# Antibody variants against a Halanaerobium putative nucleotidyltransferase

The target is a putative nucleotidyltransferase from Halanaerobium.

Target sequence, whose residues carry no prefix: MSKKYPLLFKDSKKEEKEKRRQEALTKAKEAAKVLKEKYKAEKVVLFGSVLDQDRFYLRSDVDLAVFGLKDELFYKAYAEVMNILSGFEVDLLDYKECRESFKKEIKERGVEL

Starting Fv, numbered sequentially along its heavy (H:) and light (L:) chains: VH: QVQLQESGPGLVKPSETLSLTCTVSGFSASDKSMHWVRQAPGKGLEWLGVILDASNAYYNTPFTSRLTISVDTSKNQFSLKLSSVTAADTAVYYCARPEGLYLLHWGQGTLVTVSS VL: EIVLTQSPDFQSVTPKEKVTITCRASQSVRESLHWYQQKPDQSPKLLIKHADRLISGIPSRFSGSGSGTDFTLTINSLEAEDAATYYCQQSLRLPLTFGQGTKLEIK

In silico complex, binder last:
Amino acid sequence: MSKKYPLLFKDSKKEEKEKRRQEALTKAKEAAKVLKEKYKAEKVVLFGSVLDQDRFYLRSDVDLAVFGLKDELFYKAYAEVMNILSGFEVDLLDYKECRESFKKEIKERGVEL
Amino acid sequence: QVQLQESGPGLVKPSETLSLTCTVSGFSASDKSMHWVRQAPGKGLEWLGVILDASNAYYNTPFTSRLTISVDTSKNQFSLKLSSVTAADTAVYYCARPEGLYLLHWGQGTLVTVSS
Amino acid sequence: EIVLTQSPDFQSVTPKEKVTITCRASQSVRESLHWYQQKPDQSPKLLIKHADRLISGIPSRFSGSGSGTDFTLTINSLEAEDAATYYCQQSLRLPLTFGQGTKLEIK
């Protein structure tokens, strides 16, 4: 997958995408803090396209995996994460319910927040 | 034992407000989210919304102006109000409690008919 | 909103046959796809969570597969008691959505 060099008139789209990606990273860290402190999650891992400036588009999802979140708290936690990440589509994955292929991706390519 | 029981009026006139309760036992209403799902006679399941905590609910898009979902933790009850009802709101209404991401516990449902 | 489309809408089946029901999502739901059974005048009953994980107490003739956008519920040897309507449901994103349902009848 090769990177296309932008023409001059496309610089604003690349800058806009990166600004949005940086906003997502900042809000994801805030969400992870809430998940750990309020909801007692063991840890939170960011993964997927948000980690790669060449793959994160304006409509891309923010992918978070949560470890050790009690089942009874999941939807309450998800709602709060959605509010913190307002303006983004958020995938909040329960690590213990993931298939091994996703668990491997999360462990090998994810960033612990 | 987790148990959910819906109750409501059975019959509601058009333009009025439909009010339902979901009484729960085996857990505290303060600890859990609660989903509401309805099913028109002979039709499929339609998700209405979820109460996430005492201050936050999320509603399916067609219902955002008419639907209120709430919780009364002192009574261990969840409530649904749907305003300005029409015949299209005739359905069996369910409350459902998730375990993680899936809806494991369902009430028996209560039929609400909207008719003059 | 993620739309789930089931196929077929209706199927008349003979006991002991293998039955396959499909659910297609309008965009990836990863593994967050669940299957429910609903018999007449009853509440929905969860059969399979996360695409392929059988719920405790559900007969092993039920199985699920798939990820992303394409999912399958299989009943390996149909019993008469399996006559019901089956729904897929995604939980990756709010609003939660259900497929339109697949009704199975016994011949």

Every structure here, and every verdict of stronger, weaker or unchanged binding, is computed rather than measured.

## The CDR1 loops and their partners

Q: Is the L:E31K mutant predicted to bind the target worse than the starting design?

A: Yes, worse. In CDR-L1, L:Glu31 forms a salt bridge with target Arg99 and rests against both that residue and Phe102. The mutant cannot be placed reliably on the target, but a lysine here would put a positive charge beside an arginine, so repulsion is a likely cause. The starting design remains the running best.

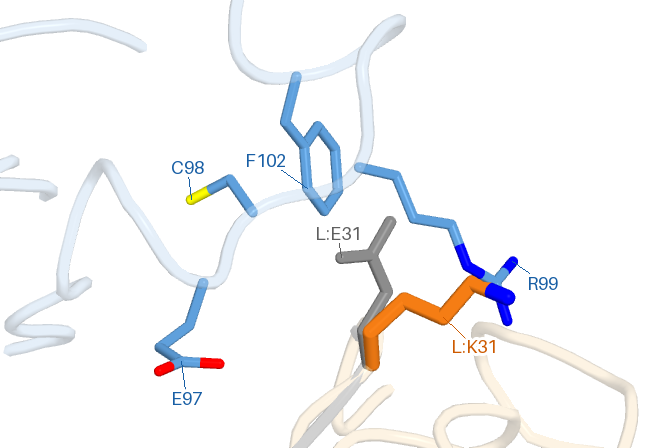
L:E31K is laid onto the earlier design's pose, with the old side chain gray, the new one orange, and target residues including Arg99 and Phe102 blue. These views use one predicted model apiece and draw its polar contacts as dashes; the description keeps to bonds found in a majority of the models.

Q: What would you expect H:K32Y + L:R53K to do to the strength of binding, if anything?

A: Probably strengthen it, according to the prediction. In CDR-H1, H:Tyr32 lies against target Glu72 as the lysine did, perhaps offering a broader surface. In CDR-L2, L:Arg53 has a salt bridge to Glu97 and a hydrogen bond to its backbone, whereas L:Lys53 only grazes it in this model. These contacts do not explain the gain, and neither change can be credited alone. Both enter the running best.

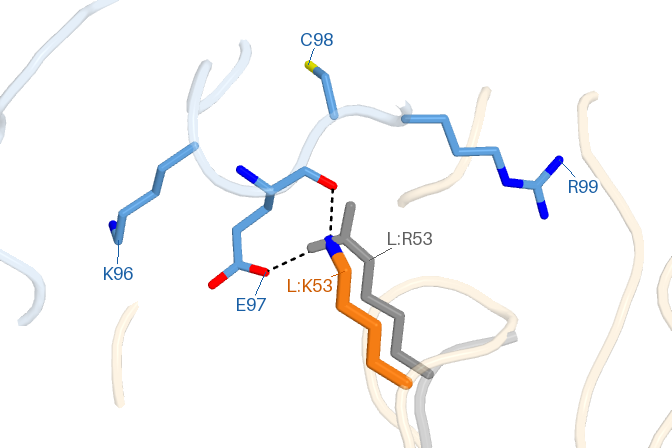
L:R53K is shown beside target Lys96, Glu97, Cys98 and Arg99.

## CDR-L3 and its surroundings

Q: Evaluate H:H35M + L:R93N: is it a better, worse or equivalent predicted binder?

A: A far worse one. In the running best, H:His35 sits against target Tyr75, while L:Arg93 forms salt bridges with an acidic cluster of Asp61, Glu89 and Asp91. The mutant yields no dependable structure. Losing the ring, the positive charge or both could be responsible, and neither change is kept.

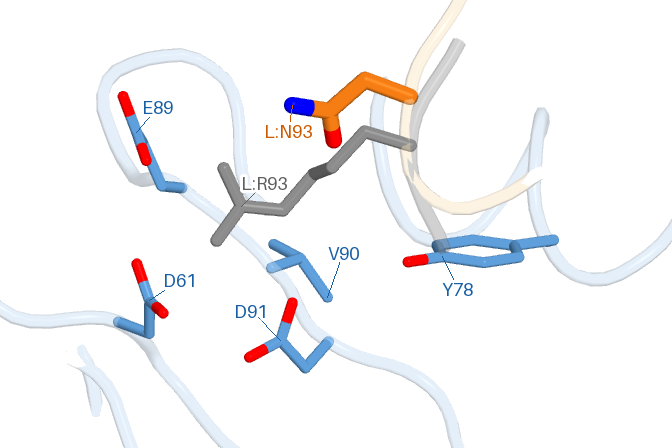
L:R93N is shown with target Asp61, Glu89 and Asp91.

Q: Is the H:Y58F + L:S91F mutant expected to bind worse than the running best?

A: Yes, much worse. H:Tyr58 of CDR-H2 leans on target Met82, and L:Ser91 just reaches Tyr75. One change removes a hydroxyl, while the other puts a large ring in place of a small side chain. Crowding near Tyr75 is plausible, but the mutant's placement is uncertain and the two effects cannot be separated. Both changes are dropped.

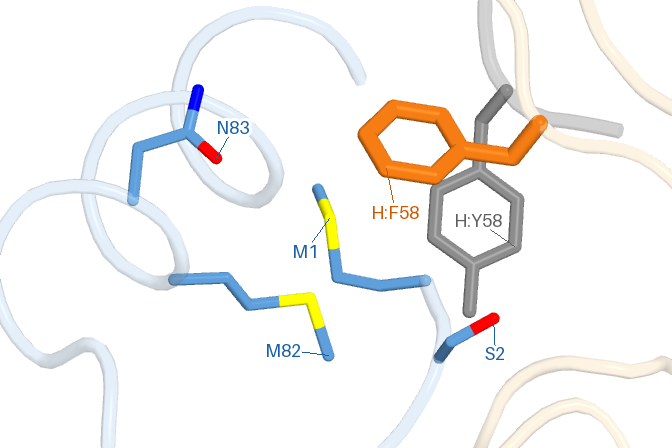
H:Y58F appears near target Met82 and Asn83.

Q: How would you expect L:R93D to affect binding, if at all?

A: Probably weaken it greatly, by the computed result. This single change replaces the arginine that pairs with target Asp61, Glu89 and Asp91 with another carboxylate. No trustworthy bound structure emerges, but repulsion from the acidic cluster is the natural inference. L:Arg93 stays.

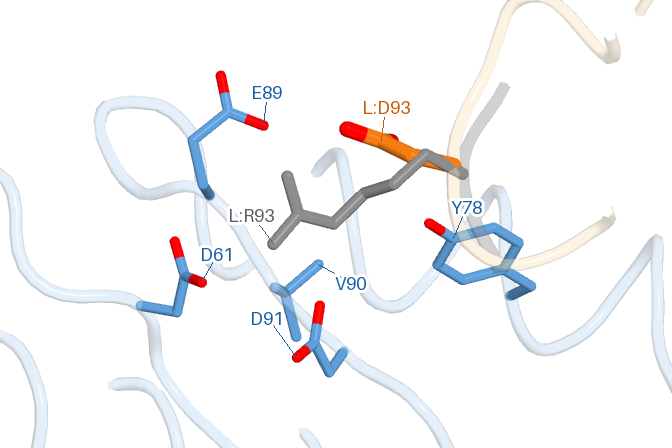
L:R93D is laid onto the earlier design's pose beside target Asp61, Glu89 and Asp91.

Q: Evaluate L:L94Y: is predicted binding better, worse or equivalent?

A: Far worse. In the running best, L:Leu94 only brushes target Tyr75, Tyr78 and Met82. A larger aromatic residue might seem suited to this largely hydrophobic helical surface, so the old contacts do not explain the loss, and the new ones cannot be assigned. The hydroxyl or the ring's particular shape may fit poorly. The change is set aside.

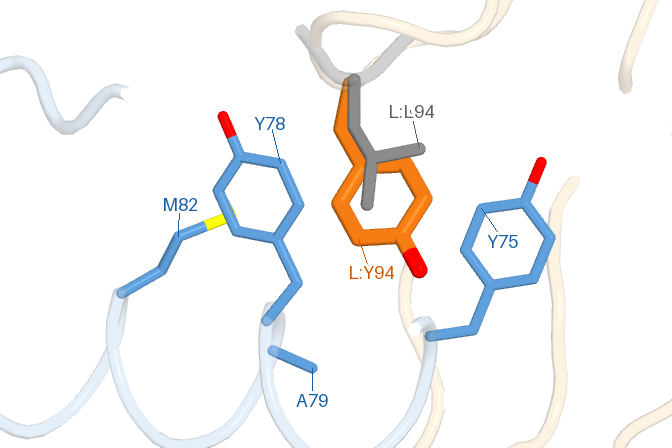
L:L94Y is shown with target Tyr75, Tyr78, Ala79 and Met82.

## CDR-L2 and the heavy-chain loops

Q: Is the L:H50R mutant predicted to bind worse?

A: Yes, by a wide margin. L:His50 in CDR-L2 rests against target Glu97. Arginine could in principle pair with that glutamate, yet the mutant has no convincing placement. The site may suit a compact ring better than a long, charged side chain, especially with L:Lys49 and L:Lys53 nearby. Histidine is retained.

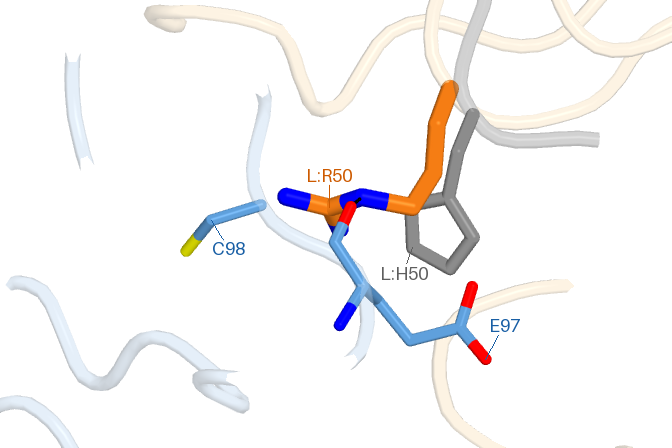
L:H50R appears beside target Glu97 and Cys98.

Q: What effect, if any, would you expect H:D31I + H:G100F to have on binding?

A: A large weakening is predicted. H:Asp31 lightly touches target Glu72 and Lys76, and H:Gly100 in CDR-H3 skims Asp71, Phe74 and Tyr75. The mutant's contacts are uncertain. Glycine may allow a close approach or a loop shape that phenylalanine prevents, although losing a negative charge near Lys76 could also matter. Neither change goes forward.

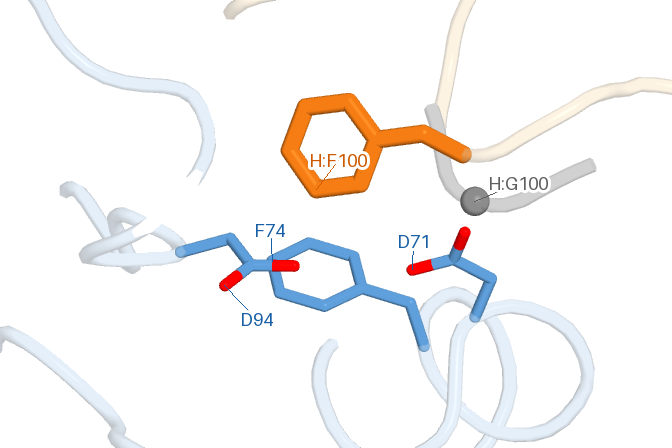
H:G100F is shown with target Asp71, Phe74 and Asp94.

Q: Evaluate H:L52A: better, worse or equivalent as a modelled binder?

A: Far better. H:Leu52 in CDR-H2 presses against target Tyr75, Lys76 and Ala79. Alanine keeps only the Lys76 contact and adds a backbone hydrogen bond to that residue. Elsewhere, H:Asn56 gains a hydrogen bond to Asn83, H:Leu101 reaches Leu93, and L:Leu92 bonds backbone to backbone with the target's own Leu92. Two salt bridges disappear, from L:Arg30 to Asp91 and from L:Arg93 to Glu89.

Such widespread shifts suggest that the smaller side chain lets the antibody settle more comfortably against the target helix. H:L52A joins the running best.

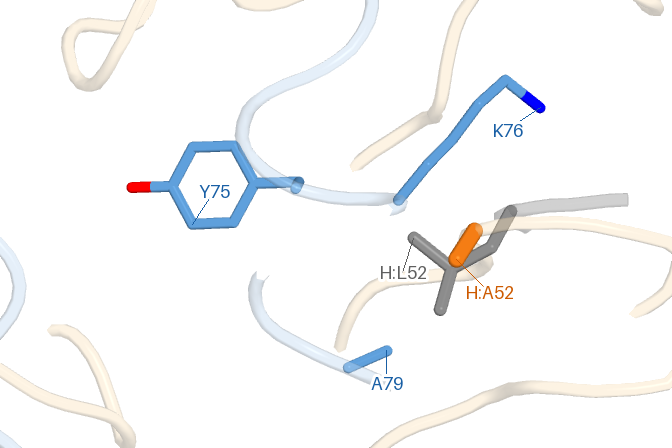
H:L52A is shown beside target Tyr75, Lys76 and Ala79.

## Around the target's Tyr75 helix

Q: Is the L:L92W + L:L96M mutant expected to bind worse?

A: Yes, much worse. L:Leu92 in CDR-L3 has backbone hydrogen bonds with target Tyr78 and Leu92 and nestles against Asp91 and Leu93, while L:Leu96 scarcely meets Tyr75. A bulky tryptophan could disrupt that close fit. With no reliable mutant structure, however, methionine cannot be excluded as a cause. Both leucines stay.

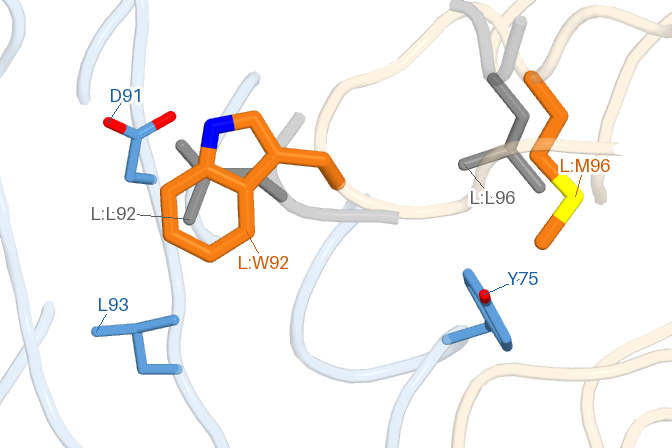
L:L92W + L:L96M is shown with target Tyr75, Asp91 and Leu93.

Q: What would you expect H:L101S + L:L94W to do to binding, if anything?

A: Probably strengthen it, as computed. L:Leu94 contacts target Tyr78, whereas tryptophan spreads across Tyr75, Tyr78, Ala79 and Met82. In CDR-H3, H:Ser101 gives up the leucine's packing against Tyr75 and Leu93 but keeps the Phe74 contact and the backbone hydrogen bond to Tyr75. H:Tyr58 gains contact with Ala79 and a hydrogen bond to Asn83, and L:Arg93 now lies against Glu89. H:Ala52 loses its packing against Lys76, and the bond between L:Leu92 and target Leu92 goes.

The broad indole may cover the helix in a way tyrosine cannot, or the smaller H:Ala52 and H:Ser101 may now leave room for a ring. The credit belongs to the pair, and both changes enter the running best.

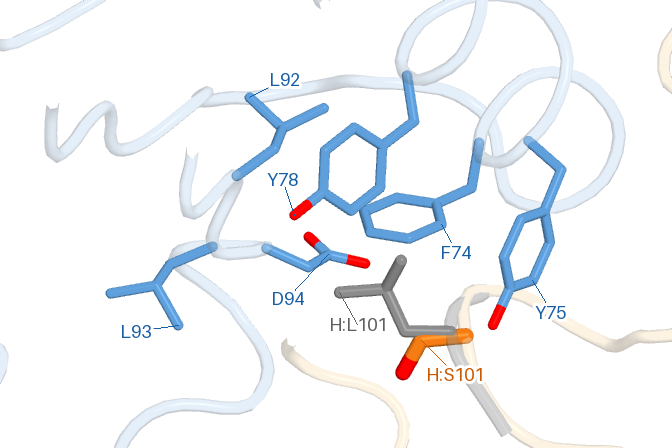
H:L101S appears with target Phe74, Tyr75, Tyr78 and Leu93.

Q: Evaluate H:Y58I + L:K53R: better, worse or equivalent in predicted binding?

A: About equivalent. H:Ile58 preserves the packing against target Ala79 and Met82 but lacks the tyrosine's hydrogen bonds to Asn83 and the Ala79 backbone. L:Lys53 by now has a salt bridge to Glu97 and a hydrogen bond to its backbone, and arginine does the same. L:Leu96 gains contact with Tyr75, while L:Trp94 loses Ala79. Unless the effects cancel, hydrophobic contact at the first site and positive charge at the second seem sufficient. The running best is unchanged.

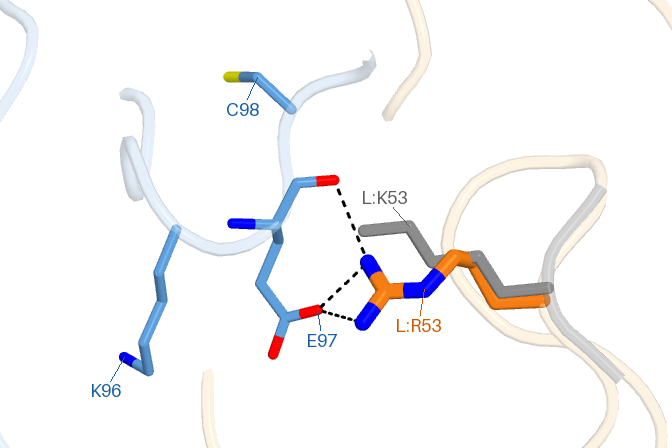
L:K53R is shown beside target Lys96, Glu97 and Cys98.

Q: Is the H:S30G mutant predicted to bind worse?

A: No, about equally. H:Ser30 in CDR-H1 hydrogen-bonds to target Lys76 through its backbone, and glycine preserves that bond. The serine side chain therefore appears to contribute little. The change is not carried forward.

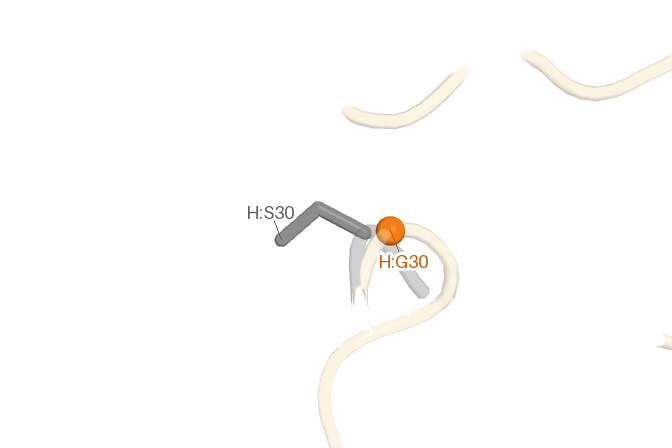
H:S30G is shown with no target residue close enough to be drawn.

Q: How would you expect H:D53Q to alter the strength of binding, if at all?

A: Hardly at all, the prediction says. H:Asp53 in CDR-H2 makes only glancing contact with target Lys76. The longer, neutral glutamine reaches Tyr39 with a hydrogen bond, which may be worth little more than the bonds to water it replaces. Aspartate remains.

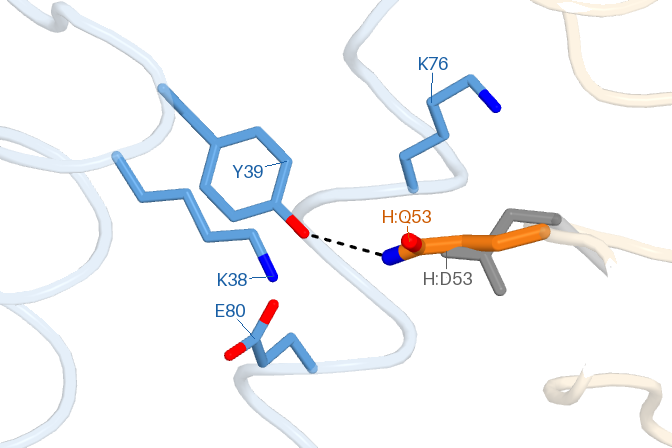
H:D53Q appears with target Lys38, Tyr39, Lys76 and Glu80.

## The charged patches and CDR-H3

Q: Evaluate L:R93H: is it a better, worse or equivalent predicted binder?

A: Roughly equivalent. Histidine trades the salt bridges with target Asp61, Glu89 and Asp91 for a hydrogen bond to Asp91. L:Glu31 also loses its salt bridge to Arg99, and L:Trp94 its contact with Ala79. The contacts do not explain why this costs so little, but in this background a polar side chain that reaches Asp91 seems enough. The running best keeps arginine.

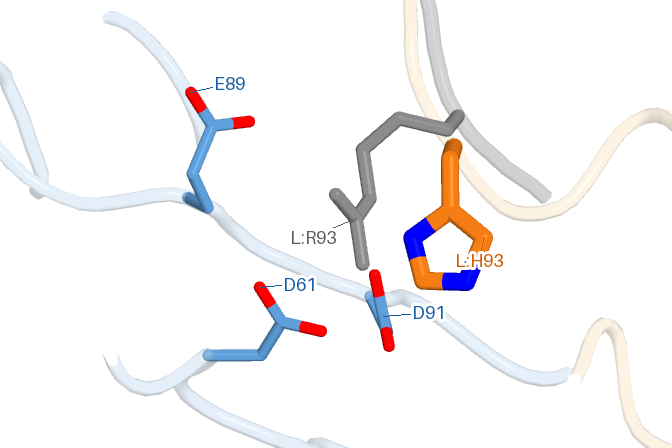
L:R93H is shown beside target Asp61, Glu89 and Asp91.

Q: Is the L:D52K + L:R93G mutant expected to bind worse?

A: Yes, far worse. L:Asp52 in CDR-L2 forms a salt bridge with target Arg99, whereas lysine finds no stable partner. L:Gly93 gives up the bridges to the acidic cluster and hardly reaches Asp91. Hydrogen bonds from L:Glu31 and framework L:Gly66 to Arg99, and from L:Lys53 to Glu97, also vanish. Two charged patches are disturbed together, so each change's share is unknown. Neither is kept.

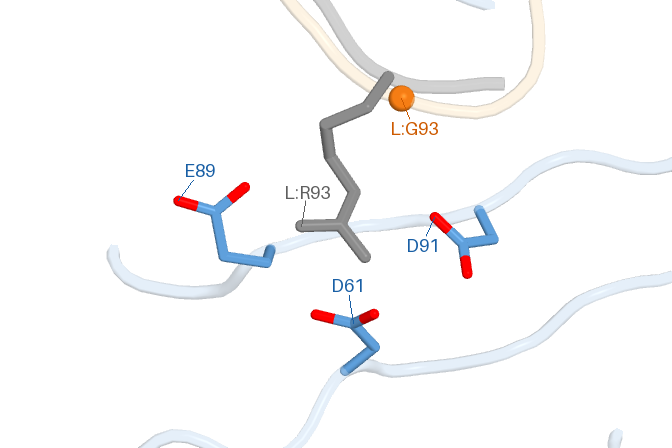
L:R93G appears with target Asp61, Glu89 and Asp91.

Q: What would you expect H:S30Q + H:S101V to do to binding, if anything?

A: Probably weaken it, going by the model. H:Gln30 keeps the backbone hydrogen bond to target Lys76, and H:Val101 keeps both the Phe74 contact and the backbone bond to Tyr75. H:Ala52 regains packing against Lys76, but H:Gly100 loses a backbone-to-backbone hydrogen bond with Asp71. Branched valine may nudge CDR-H3 out of position, though glutamine could also contribute. Both serines stay.

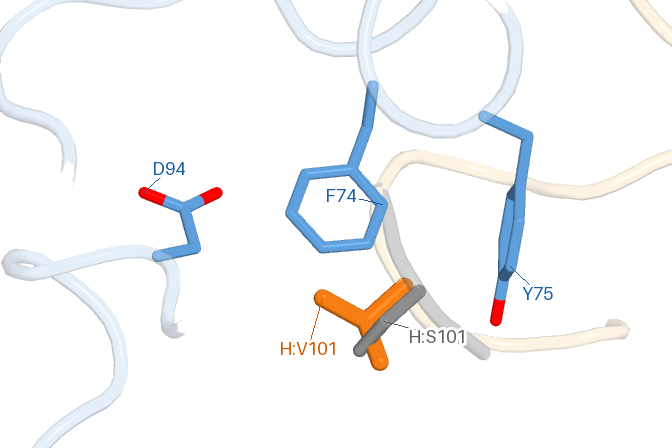
H:S101V is shown with target Phe74, Tyr75 and Asp94.

Q: Evaluate H:P98W + L:K53H: is computed binding better, worse or equivalent?

A: Much worse. H:Pro98 in CDR-H3 sits against target Tyr75, and L:Lys53 pairs with Glu97. The mutant's position on the target is unresolved. Tryptophan could crowd Tyr75 or reshape the loop, while the shorter, mostly neutral histidine could forfeit the salt bridge. Neither change is adopted.

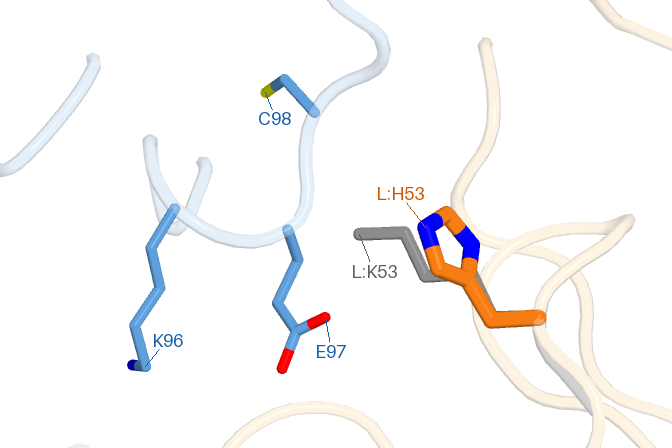
L:K53H is laid onto the earlier design's pose near target Lys96, Glu97 and Cys98.

## The whole interface

The best design overall carries H:K32Y + H:L52A + H:L101S + L:R53K + L:L94W. It is predicted to bind far better than the starting design, and its interface is modelled with confidence.

Its sequence: VH: QVQLQESGPGLVKPSETLSLTCTVSGFSASDYSMHWVRQAPGKGLEWLGVIADASNAYYNTPFTSRLTISVDTSKNQFSLKLSSVTAADTAVYYCARPEGSYLLHWGQGTLVTVSS VL: EIVLTQSPDFQSVTPKEKVTITCRASQSVRESLHWYQQKPDQSPKLLIKHADKLISGIPSRFSGSGSGTDFTLTINSLEAEDAATYYCQQSLRWPLTFGQGTKLEIK

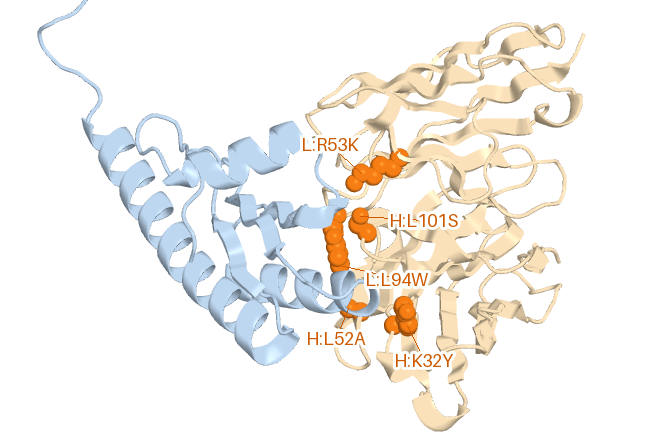
The final complex shows the target in pale blue and the binder in pale orange, with side chains that differ from the start as orange spheres.

Along the target helix from Tyr75 to Met82, the predictions favor broad hydrophobic cover combined with small side chains nearby. H:Ala52 is the clearest case, giving a large predicted gain alone, while L:Trp94 and H:Ser101 are favored as a pair. H:Tyr58 supplies packing that isoleucine also appears able to provide. Near Glu72, H:Tyr32 is favored together with the more distant L:Lys53.

Around the charged patches, the predictions favor complementary light-chain residues: acidic L:Glu31 and L:Asp52 facing Arg99, compact L:His50 and a lysine or arginine at L:53 facing Glu97, and arginine or histidine at L:93 facing Asp91 in the acidic cluster.

They disfavor charge reversal at L:31 or L:93, arginine at L:50, and tyrosine at L:94 in the background tested. Added bulk at H:98, H:100, L:91 or L:92 also looks best avoided, although each of those warnings comes from a paired change.